The binder covers a patch of MioC, a protein from Paraglaciecola, made largely of loops, with helical stretches along one side. The surface mixes hydrophobic side chains, acidic groups and exposed backbone.

Target sequence: MVDFEIIVGSVLGASEYVAEAIEEKLTEYKLTSQVHLSPDLTEISNAATWIICTSTHGAGDLPDNIHKFIKQVESTDLSGTTFILVGLGDSSYDTFCHGALKIEKILKNSGARLDTPALNIDVLNQPIPEHSAIQWLEIWLDSRG

Starting binder, a 78-residue minibinder: QSKEERRREARHDIALLIYILQHLLRKHKSYSPEELANILEEKFKALGYDSDEEIKKAFVEKLRSAGYNEVAEYIEKQ

Predicted complex (target, then binder):
């Protein structure tokens, strides 16, 4: 069993770059994690803290690779599960964070708790978007005391 | 879904494609513009955008505005 389950929503691979950076940072903190590129709730520990890393697609839709996971979540009591959330997109559009907001709502409706405000990264308005995720993660990890 | 709505939605995916390009260049500085264009076009096709000329035009324009003129040129010629 790992300390963190990293759950990726992406068809382009962009969220995987952010997830990889998060995995490396957790290892620096001596924390264990597992990355799920085809997440299946039966393989994901409810005792671990979840890190959701997803892009926004279309009008706020979720990437295809996470649809099975979302259906499983909607039919499962996730009380006691804690998550944090990173969304990727372009802030010049009104649907910028809608994929992340959709996941946040679904997880909360199933009983899971968001432990810190979600991070929404504008991938074109920052020099290295994955470093923004790392800085945000470090702040959260340091505050968990 | 209208064509205008689908084209507006493609803009997020185009931004992600530009991020992918920038990430590849930071990690693998030996890519040629043609190699980068091929990688990006494969992803563009996987999203189903290659049959819409206005989405392709938007992608090419975004690449040029971000300074990737040679990559844009290869994709435009496809």
């Amino acid at each position: 069993m790992v300390d963190f389950e990293i759950i990726v929503g992406s068809v382009l691979g962009a969220s995987e770059y952010v997830a990889e950076a998060i995995e490396e940072k957790l290892t620096e903190y001596k924390l264990t994690s597992q990355v799920h590129l085809s997440p299946d709730l039966t393989e994901i520990s409810n005792a671990a803290t979840w890190i959701i890393c997803t892009s926004t697609h279309g009008a706020g839709d979720l990437p295809d690779n996470i649809h099975k996971f979302i259906k499983q979540v909607e039919s499962t009591d996730l009380s006691g599960t804690t998550f944090i959330l990173v969304g990727l997109g372009d802030s010049s559009y009104d649907t910028f964070c809608h994929g992340a907001l959709k996941i946040e709502k679904i997880l909360k409706n199933s009983g899971a708790r968001l432990d810190t405000p979600a991070l929404n990264i504008d991938v074109l308005n920052q020099p290295i978007p994955e470093h923004s995720a790392i800085q945000w993660l470090e702040i959260w990890l340091d505050s968990r005391g | 879904q209208s064509k205008e709505e689908r084209r507006r939605e493609a803009r997020h995916d185009i931004a992600l494609l530009i991020y992918i390009l920038q990430h590849l260049l930071r990690k693998h500085k030996s890519y040629s513009p043609e190699e980068l264009a091929n990688i990006l076009e494969e992803k563009f096709k996987a999203l189903g955008y290659d049959s819409d000329e206005e989405i392709k035009k938007a992608f090419v324009e975004k690449l040029r505005s971000a300074g990737y003129n040679e990559v844009a040129e290869y994709i435009e010629k496809q």

Every structure and outcome here is a computer prediction, with no lab measurement behind it. Each round makes one replacement in the binder and compares it with the baseline, the best design so far.

## Round 1: A15F

Could A15F cost the binder some of its grip?

Result: Yes, the predicted grip loosens sharply.

A15, on the binder's first helix, nestles against target D90 and L124. With phenylalanine, the binder can't be placed confidently, suggesting that a ring doesn't fit here.

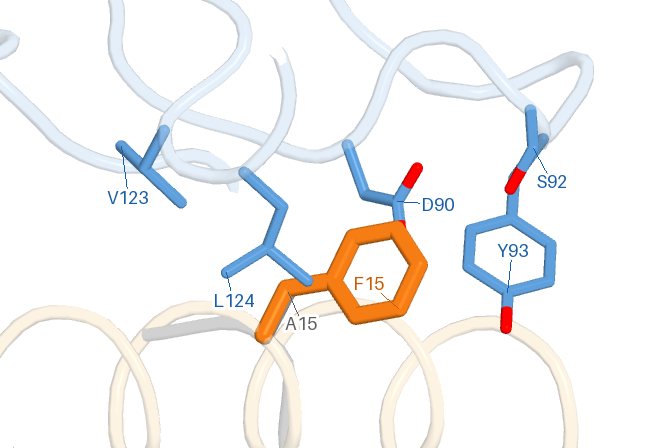
A15F laid onto the earlier design's pose near target D90 and L124, with the old side chain gray, the new one orange and target residues blue. Only one of the repeated predictions is pictured each time, with dashes for its possible hydrogen bonds; some don't hold up in repeat predictions, and the text doesn't count them.

## Round 2: Y19V

Does Y19V improve affinity?

Result: No, predicted affinity drops steeply.

One turn along, binder Y19 lies against target A14, Y17, V123 and P129, and hydrogen-bonds to E130. Valine lacks both the reach and the hydroxyl, and the binding geometry becomes uncertain.

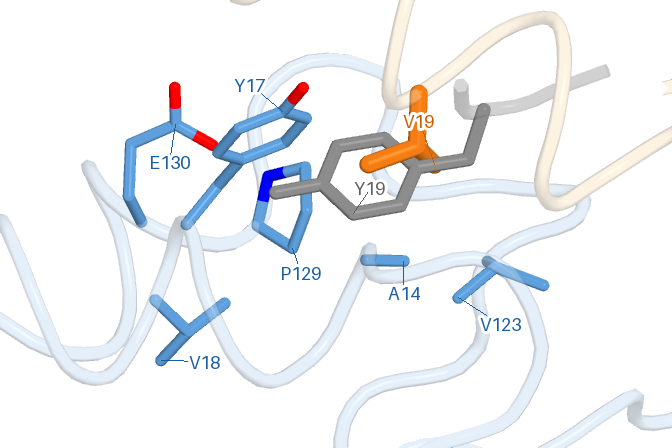
Y19V beside target A14, Y17, P129 and E130.

## Round 3: Y49Q

If we make Y49Q, do we lose affinity?

Result: No, predicted affinity is about the same.

Y49 sits in a binder loop and only grazes target H57. Glutamine makes no lasting contact, so this position seems peripheral. The baseline stands.

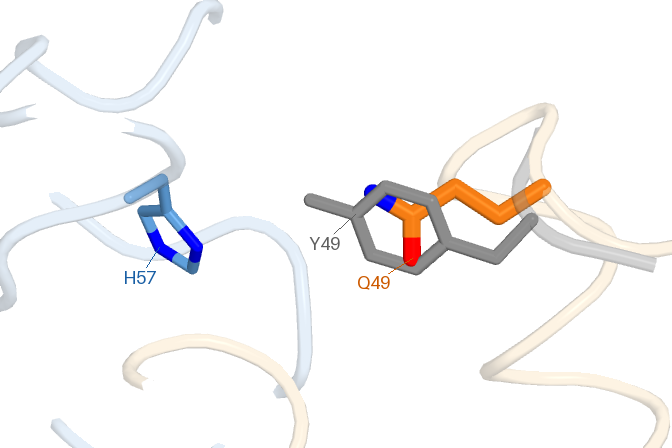
Y49Q near target H57.

## Round 4: K43E

Where does K43E belong: stronger binder, weaker binder or no change?

Result: Weaker binder, as modelled.

From the binder's second helix, K43 hydrogen-bonds to the backbone of target L12. Glutamate only brushes that residue. It can't donate a hydrogen bond as lysine does, which may explain the loss.

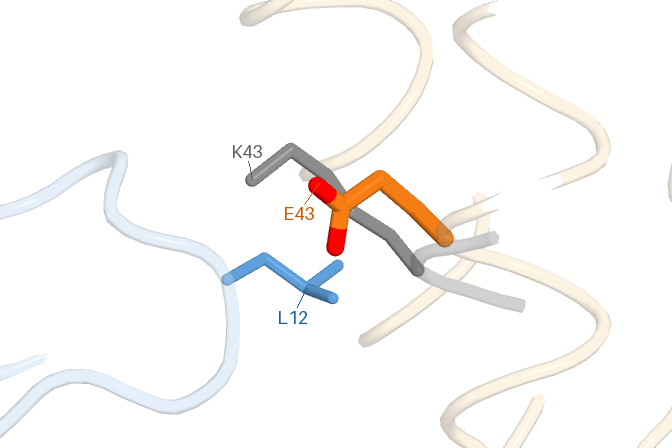
K43E next to target L12.

## Round 5: Y19R

Could Y19R loosen the binder's hold?

Result: Yes, the computed hold is far weaker.

Arginine is long and could in principle pair with target E130, yet no reliable arrangement emerges. Taken with valine, this suggests that the site favors tyrosine's broad ring and hydroxyl.

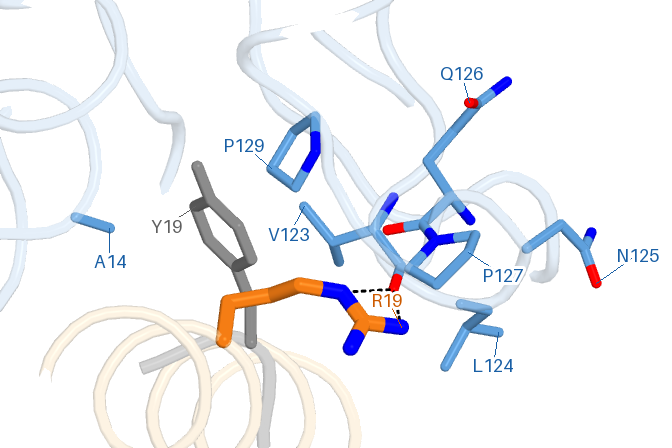
Y19R near target A14, V123 and P129.

## Round 6: L16A

Can you tell me whether L16A improves affinity?

Result: No, expected affinity drops.

L16, on the binder's first helix, touches target L12, A14 and V123. Alanine gives these up and meets only V11, probably leaving space unfilled.

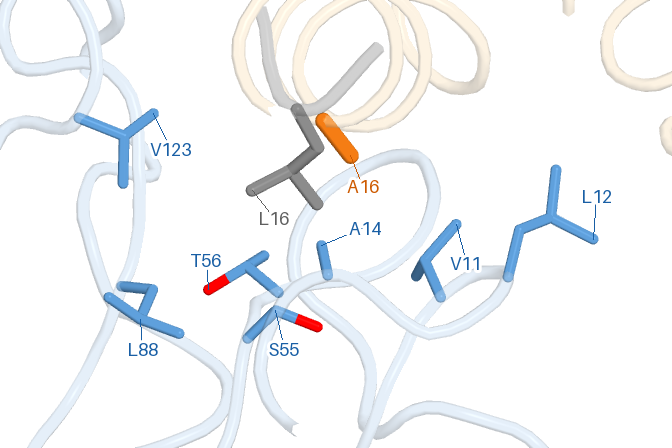
L16A among target V11, L12, A14 and V123.

## Round 7: R11Y

Do we lose affinity with R11Y?

Result: No, computed affinity is roughly kept.

R11, earlier on the same helix, leans on target Y93, and tyrosine does likewise. The positive charge looks dispensable, but the ring brings no clear gain, so the baseline keeps R11.

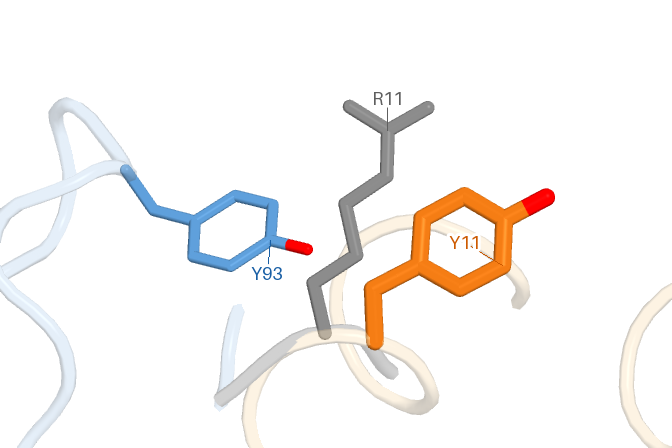
R11Y beside target Y93.

## Round 8: L16E

Is L16E a stronger binder, a weaker binder or no change?

Result: Essentially no predicted change.

Glutamate keeps leucine's contacts with target L12 and A14, loses V123, and hydrogen-bonds to S10, S55 and the A14 backbone. These bonds may offset the cost of tucking a charge into the interface. The baseline keeps leucine.

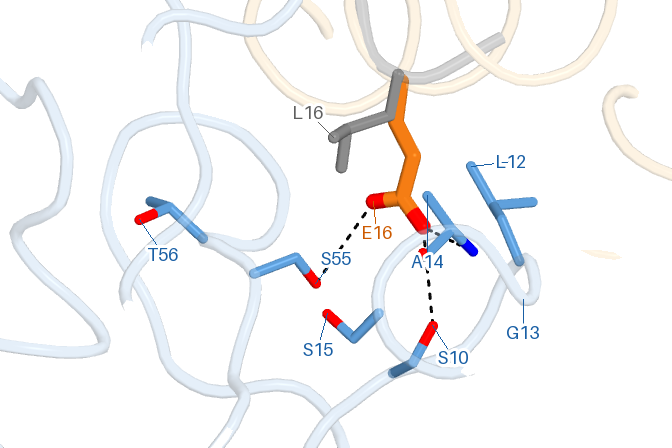
L16E with target S10, L12, A14 and S55.

## Round 9: L16S

Could L16S cost the binder some grip?

Result: Yes, the modelled grip loosens.

Serine only skims target L12 and A14. With alanine and serine both worse and glutamate level, reach appears to matter more than polarity at binder position 16.

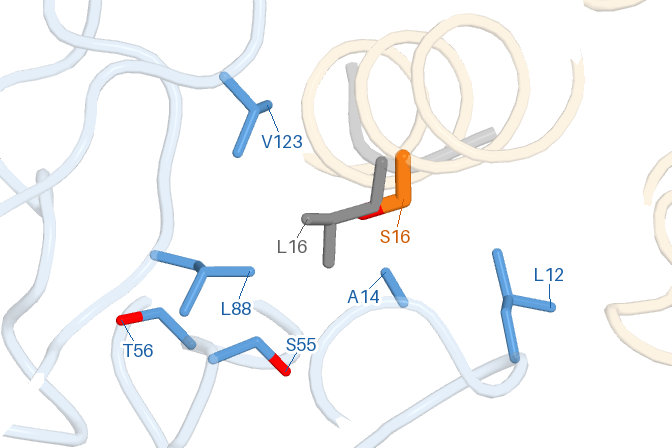
L16S near target L12, A14 and V123.

## Round 10: A15L

Does affinity improve with A15L?

Result: No, predicted affinity falls a long way.

Like phenylalanine, leucine leaves the binder's placement in doubt. The likely reason is that the helix passes too close to target D90 and L124 for a bulky side chain.

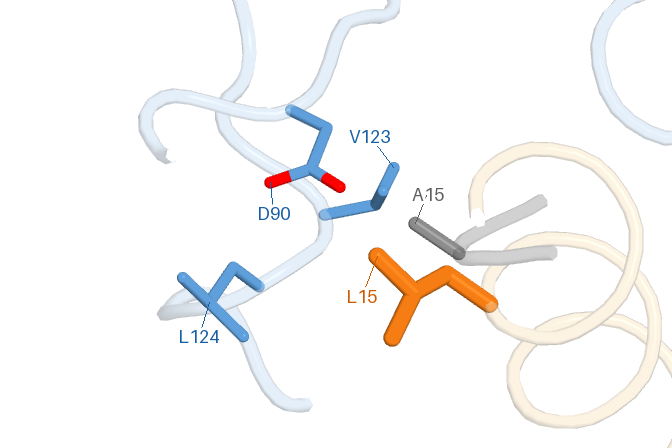
A15L facing target D90, V123 and L124.

## Round 11: R26T

If we make R26T, does affinity suffer?

Result: Yes, expected affinity falls.

Late in the binder's first helix, R26 rests on target I128 and forms a salt bridge with E130. Threonine, short and uncharged, holds on to neither.

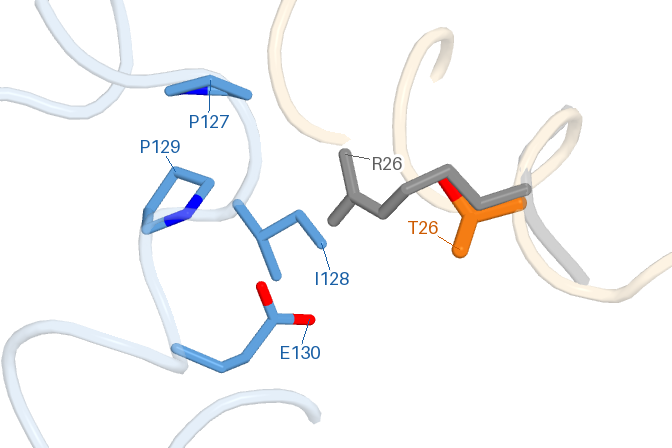
R26T near target I128 and E130.

## Round 12: R11Q

Which bin fits R11Q: stronger, weaker or unchanged?

Result: Stronger, by prediction.

Glutamine preserves the contact with target Y93 and adds a hydrogen bond to T95, which neither arginine nor tyrosine makes. Binder D13 also gains a bond to the target's G58 backbone. The new bonds plausibly explain the gain, and R11Q joins the baseline.

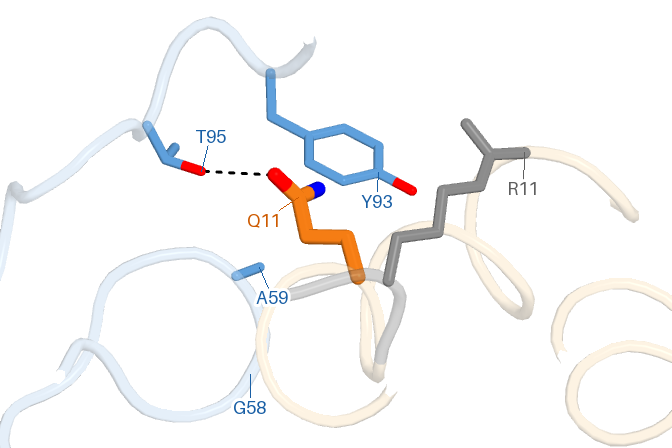
R11Q with target G58, Y93 and T95.

## Round 13: L17W

Could L17W weaken the grip?

Result: Yes, the predicted grip loosens greatly.

L17, midway along the binder's first helix, makes a hydrophobic contact with target L12. Tryptophan may be too large for the spot, since the complex no longer takes a dependable shape.

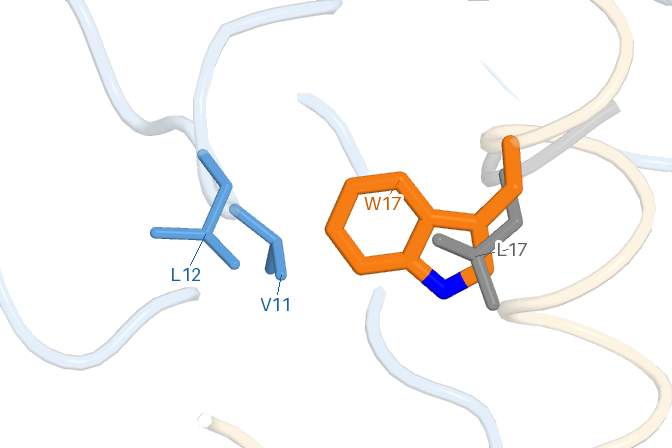
L17W beside target V11 and L12.

## Round 14: H23W

Can you say whether H23W improves affinity?

Result: No, computed affinity drops sharply.

H23, further along that helix, touches target Y17, and so does tryptophan. Elsewhere, binder D13 loses its bond to the target's G58 backbone. The larger ring may nudge the helix, though the contacts hardly account for so big a loss.

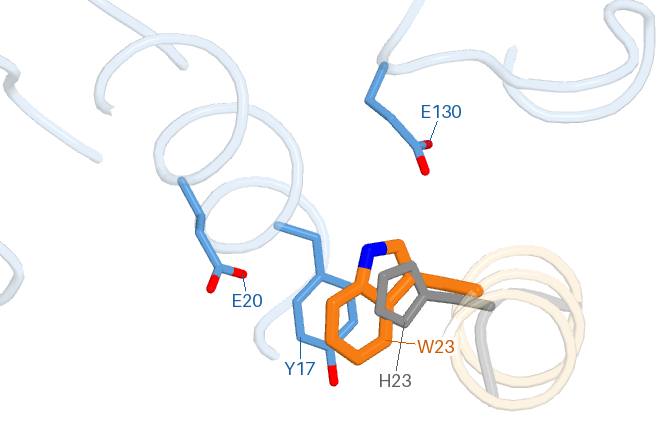
H23W near target Y17, E20 and E130.

## Round 15: R26I

Do we lose affinity by making R26I?

Result: Yes, modelled affinity falls steeply.

Isoleucine retains the contact with target I128 but can't form the E130 salt bridge. Threonine also lacks it, pointing to the charge as important. The contacts don't explain why this loss is so large.

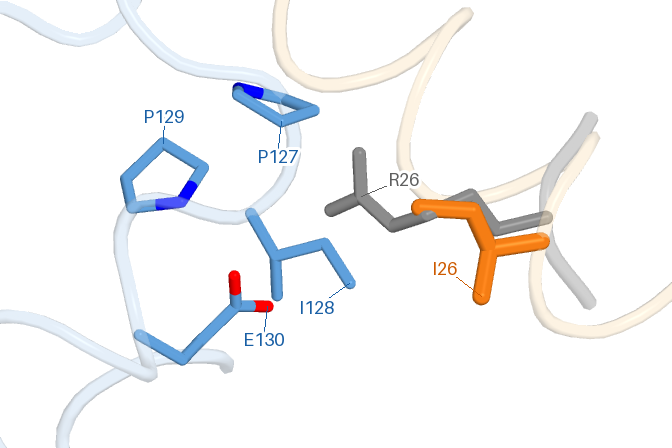
R26I by target I128 and E130.

## Round 16: H12D

Sort H12D: stronger binder, weaker binder or no change?

Result: A much stronger binder, as predicted.

On the binder's first helix, H12 touches target T56, G89, D90, Y93 and T95, and hydrogen-bonds to the G58 backbone. Aspartate gives up much of that packing but keeps a backbone link to G58 and adds hydrogen bonds to T95 and the G60 backbone. Binder Q11 gains bonds to target G58 and D94.

A compact carboxylate probably suits the hydrogen-bond donors in these loops better than a ring does. H12D joins R11Q in the baseline.

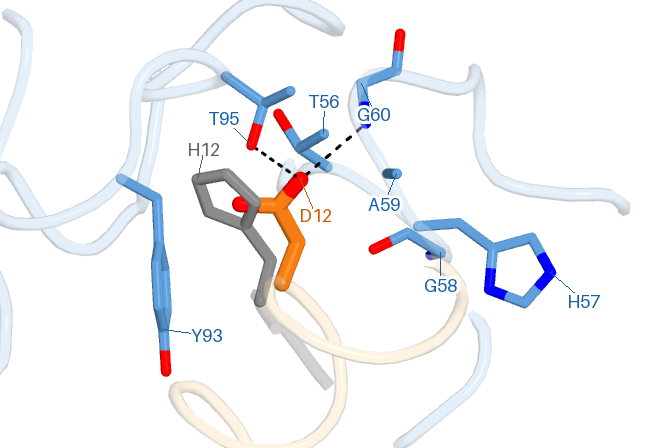
H12D among target T56, G58, G60 and T95.

## Round 17: H23F

Could H23F cost the binder some of its hold?

Result: Yes, the expected hold weakens greatly.

In this baseline, binder H23 touches target Y17 and hydrogen-bonds to E130. Phenylalanine touches both but can't make the bond. Together with tryptophan, this suggests a preference for a small, polar ring.

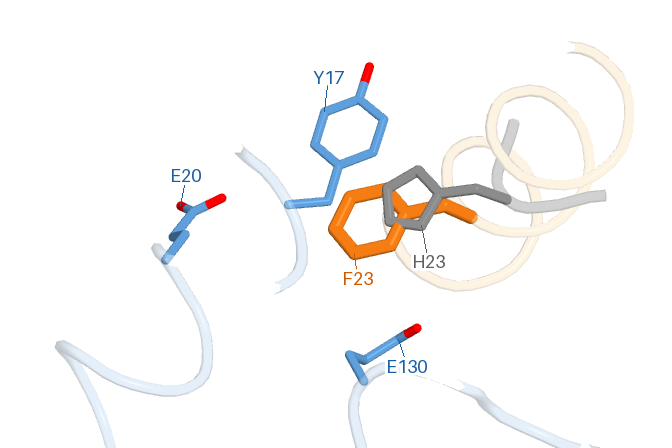
H23F facing target Y17 and E130.

## Round 18: R8Y

Does R8Y improve affinity?

Result: No, predicted affinity drops heavily.

Early in the binder's first helix, R8 now forms a salt bridge with target D94. Tyrosine hydrogen-bonds to D94 and touches Y93, but binder Q11 loses its bonds to target G58, D94 and T95. The new contacts apparently can't repay those losses and the missing charge.

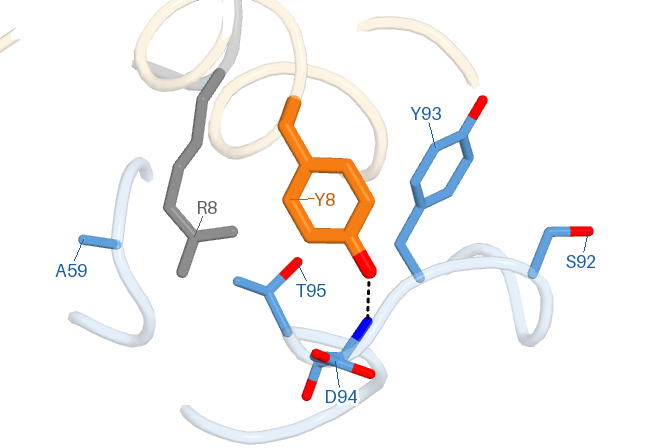
R8Y with target Y93, D94 and T95.

## Round 19: K62V

If we make K62V, do we lose affinity?

Result: Yes, computed affinity falls sharply.

From the binder's third helix, K62 forms a salt bridge with target D90 and a hydrogen bond to Y93. Valine keeps neither, and binder Q11 and D12 lose their backbone links to target G58. The lysine may help steady that neighboring network.

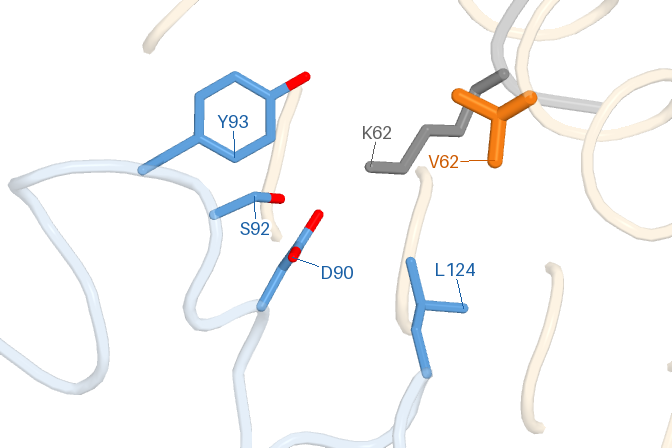
K62V near target D90 and Y93.

## What this target wants

The best design overall is R11Q+H12D, with a confidently modelled interface and predicted binding far stronger than the start's.

Final sequence: QSKEERRREAQDDIALLIYILQHLLRKHKSYSPEELANILEEKFKALGYDSDEEIKKAFVEKLRSAGYNEVAEYIEKQ

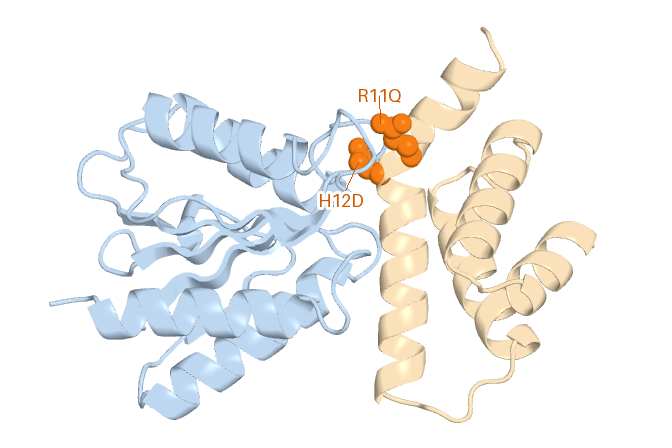
The final complex, with the target pale blue, the binder pale orange and the changed side chains, Q11 and D12, as orange spheres.

The predictions favor a binder whose first helix carries most of the interface. At one end, they prefer glutamine at binder position 11 and aspartate at 12, hydrogen-bonding to the target's loops around G58, G60, D94 and T95. In the middle, they favor tiny A15, a side chain with the reach of leucine or glutamate at 16, and leucine at 17. Further along, Y19 and H23 pair ring contacts with hydrogen bonds to target E130.

Positive charges help around the edges: binder R8, R26 and K62 meet target D94, E130 and D90, respectively, while binder K43 bonds to the target's L12 backbone.

The predictions argue against bulk at binder positions 15 and 17, short side chains at 16, valine or arginine at 19, more hydrophobic rings at 23, and giving up those positive charges.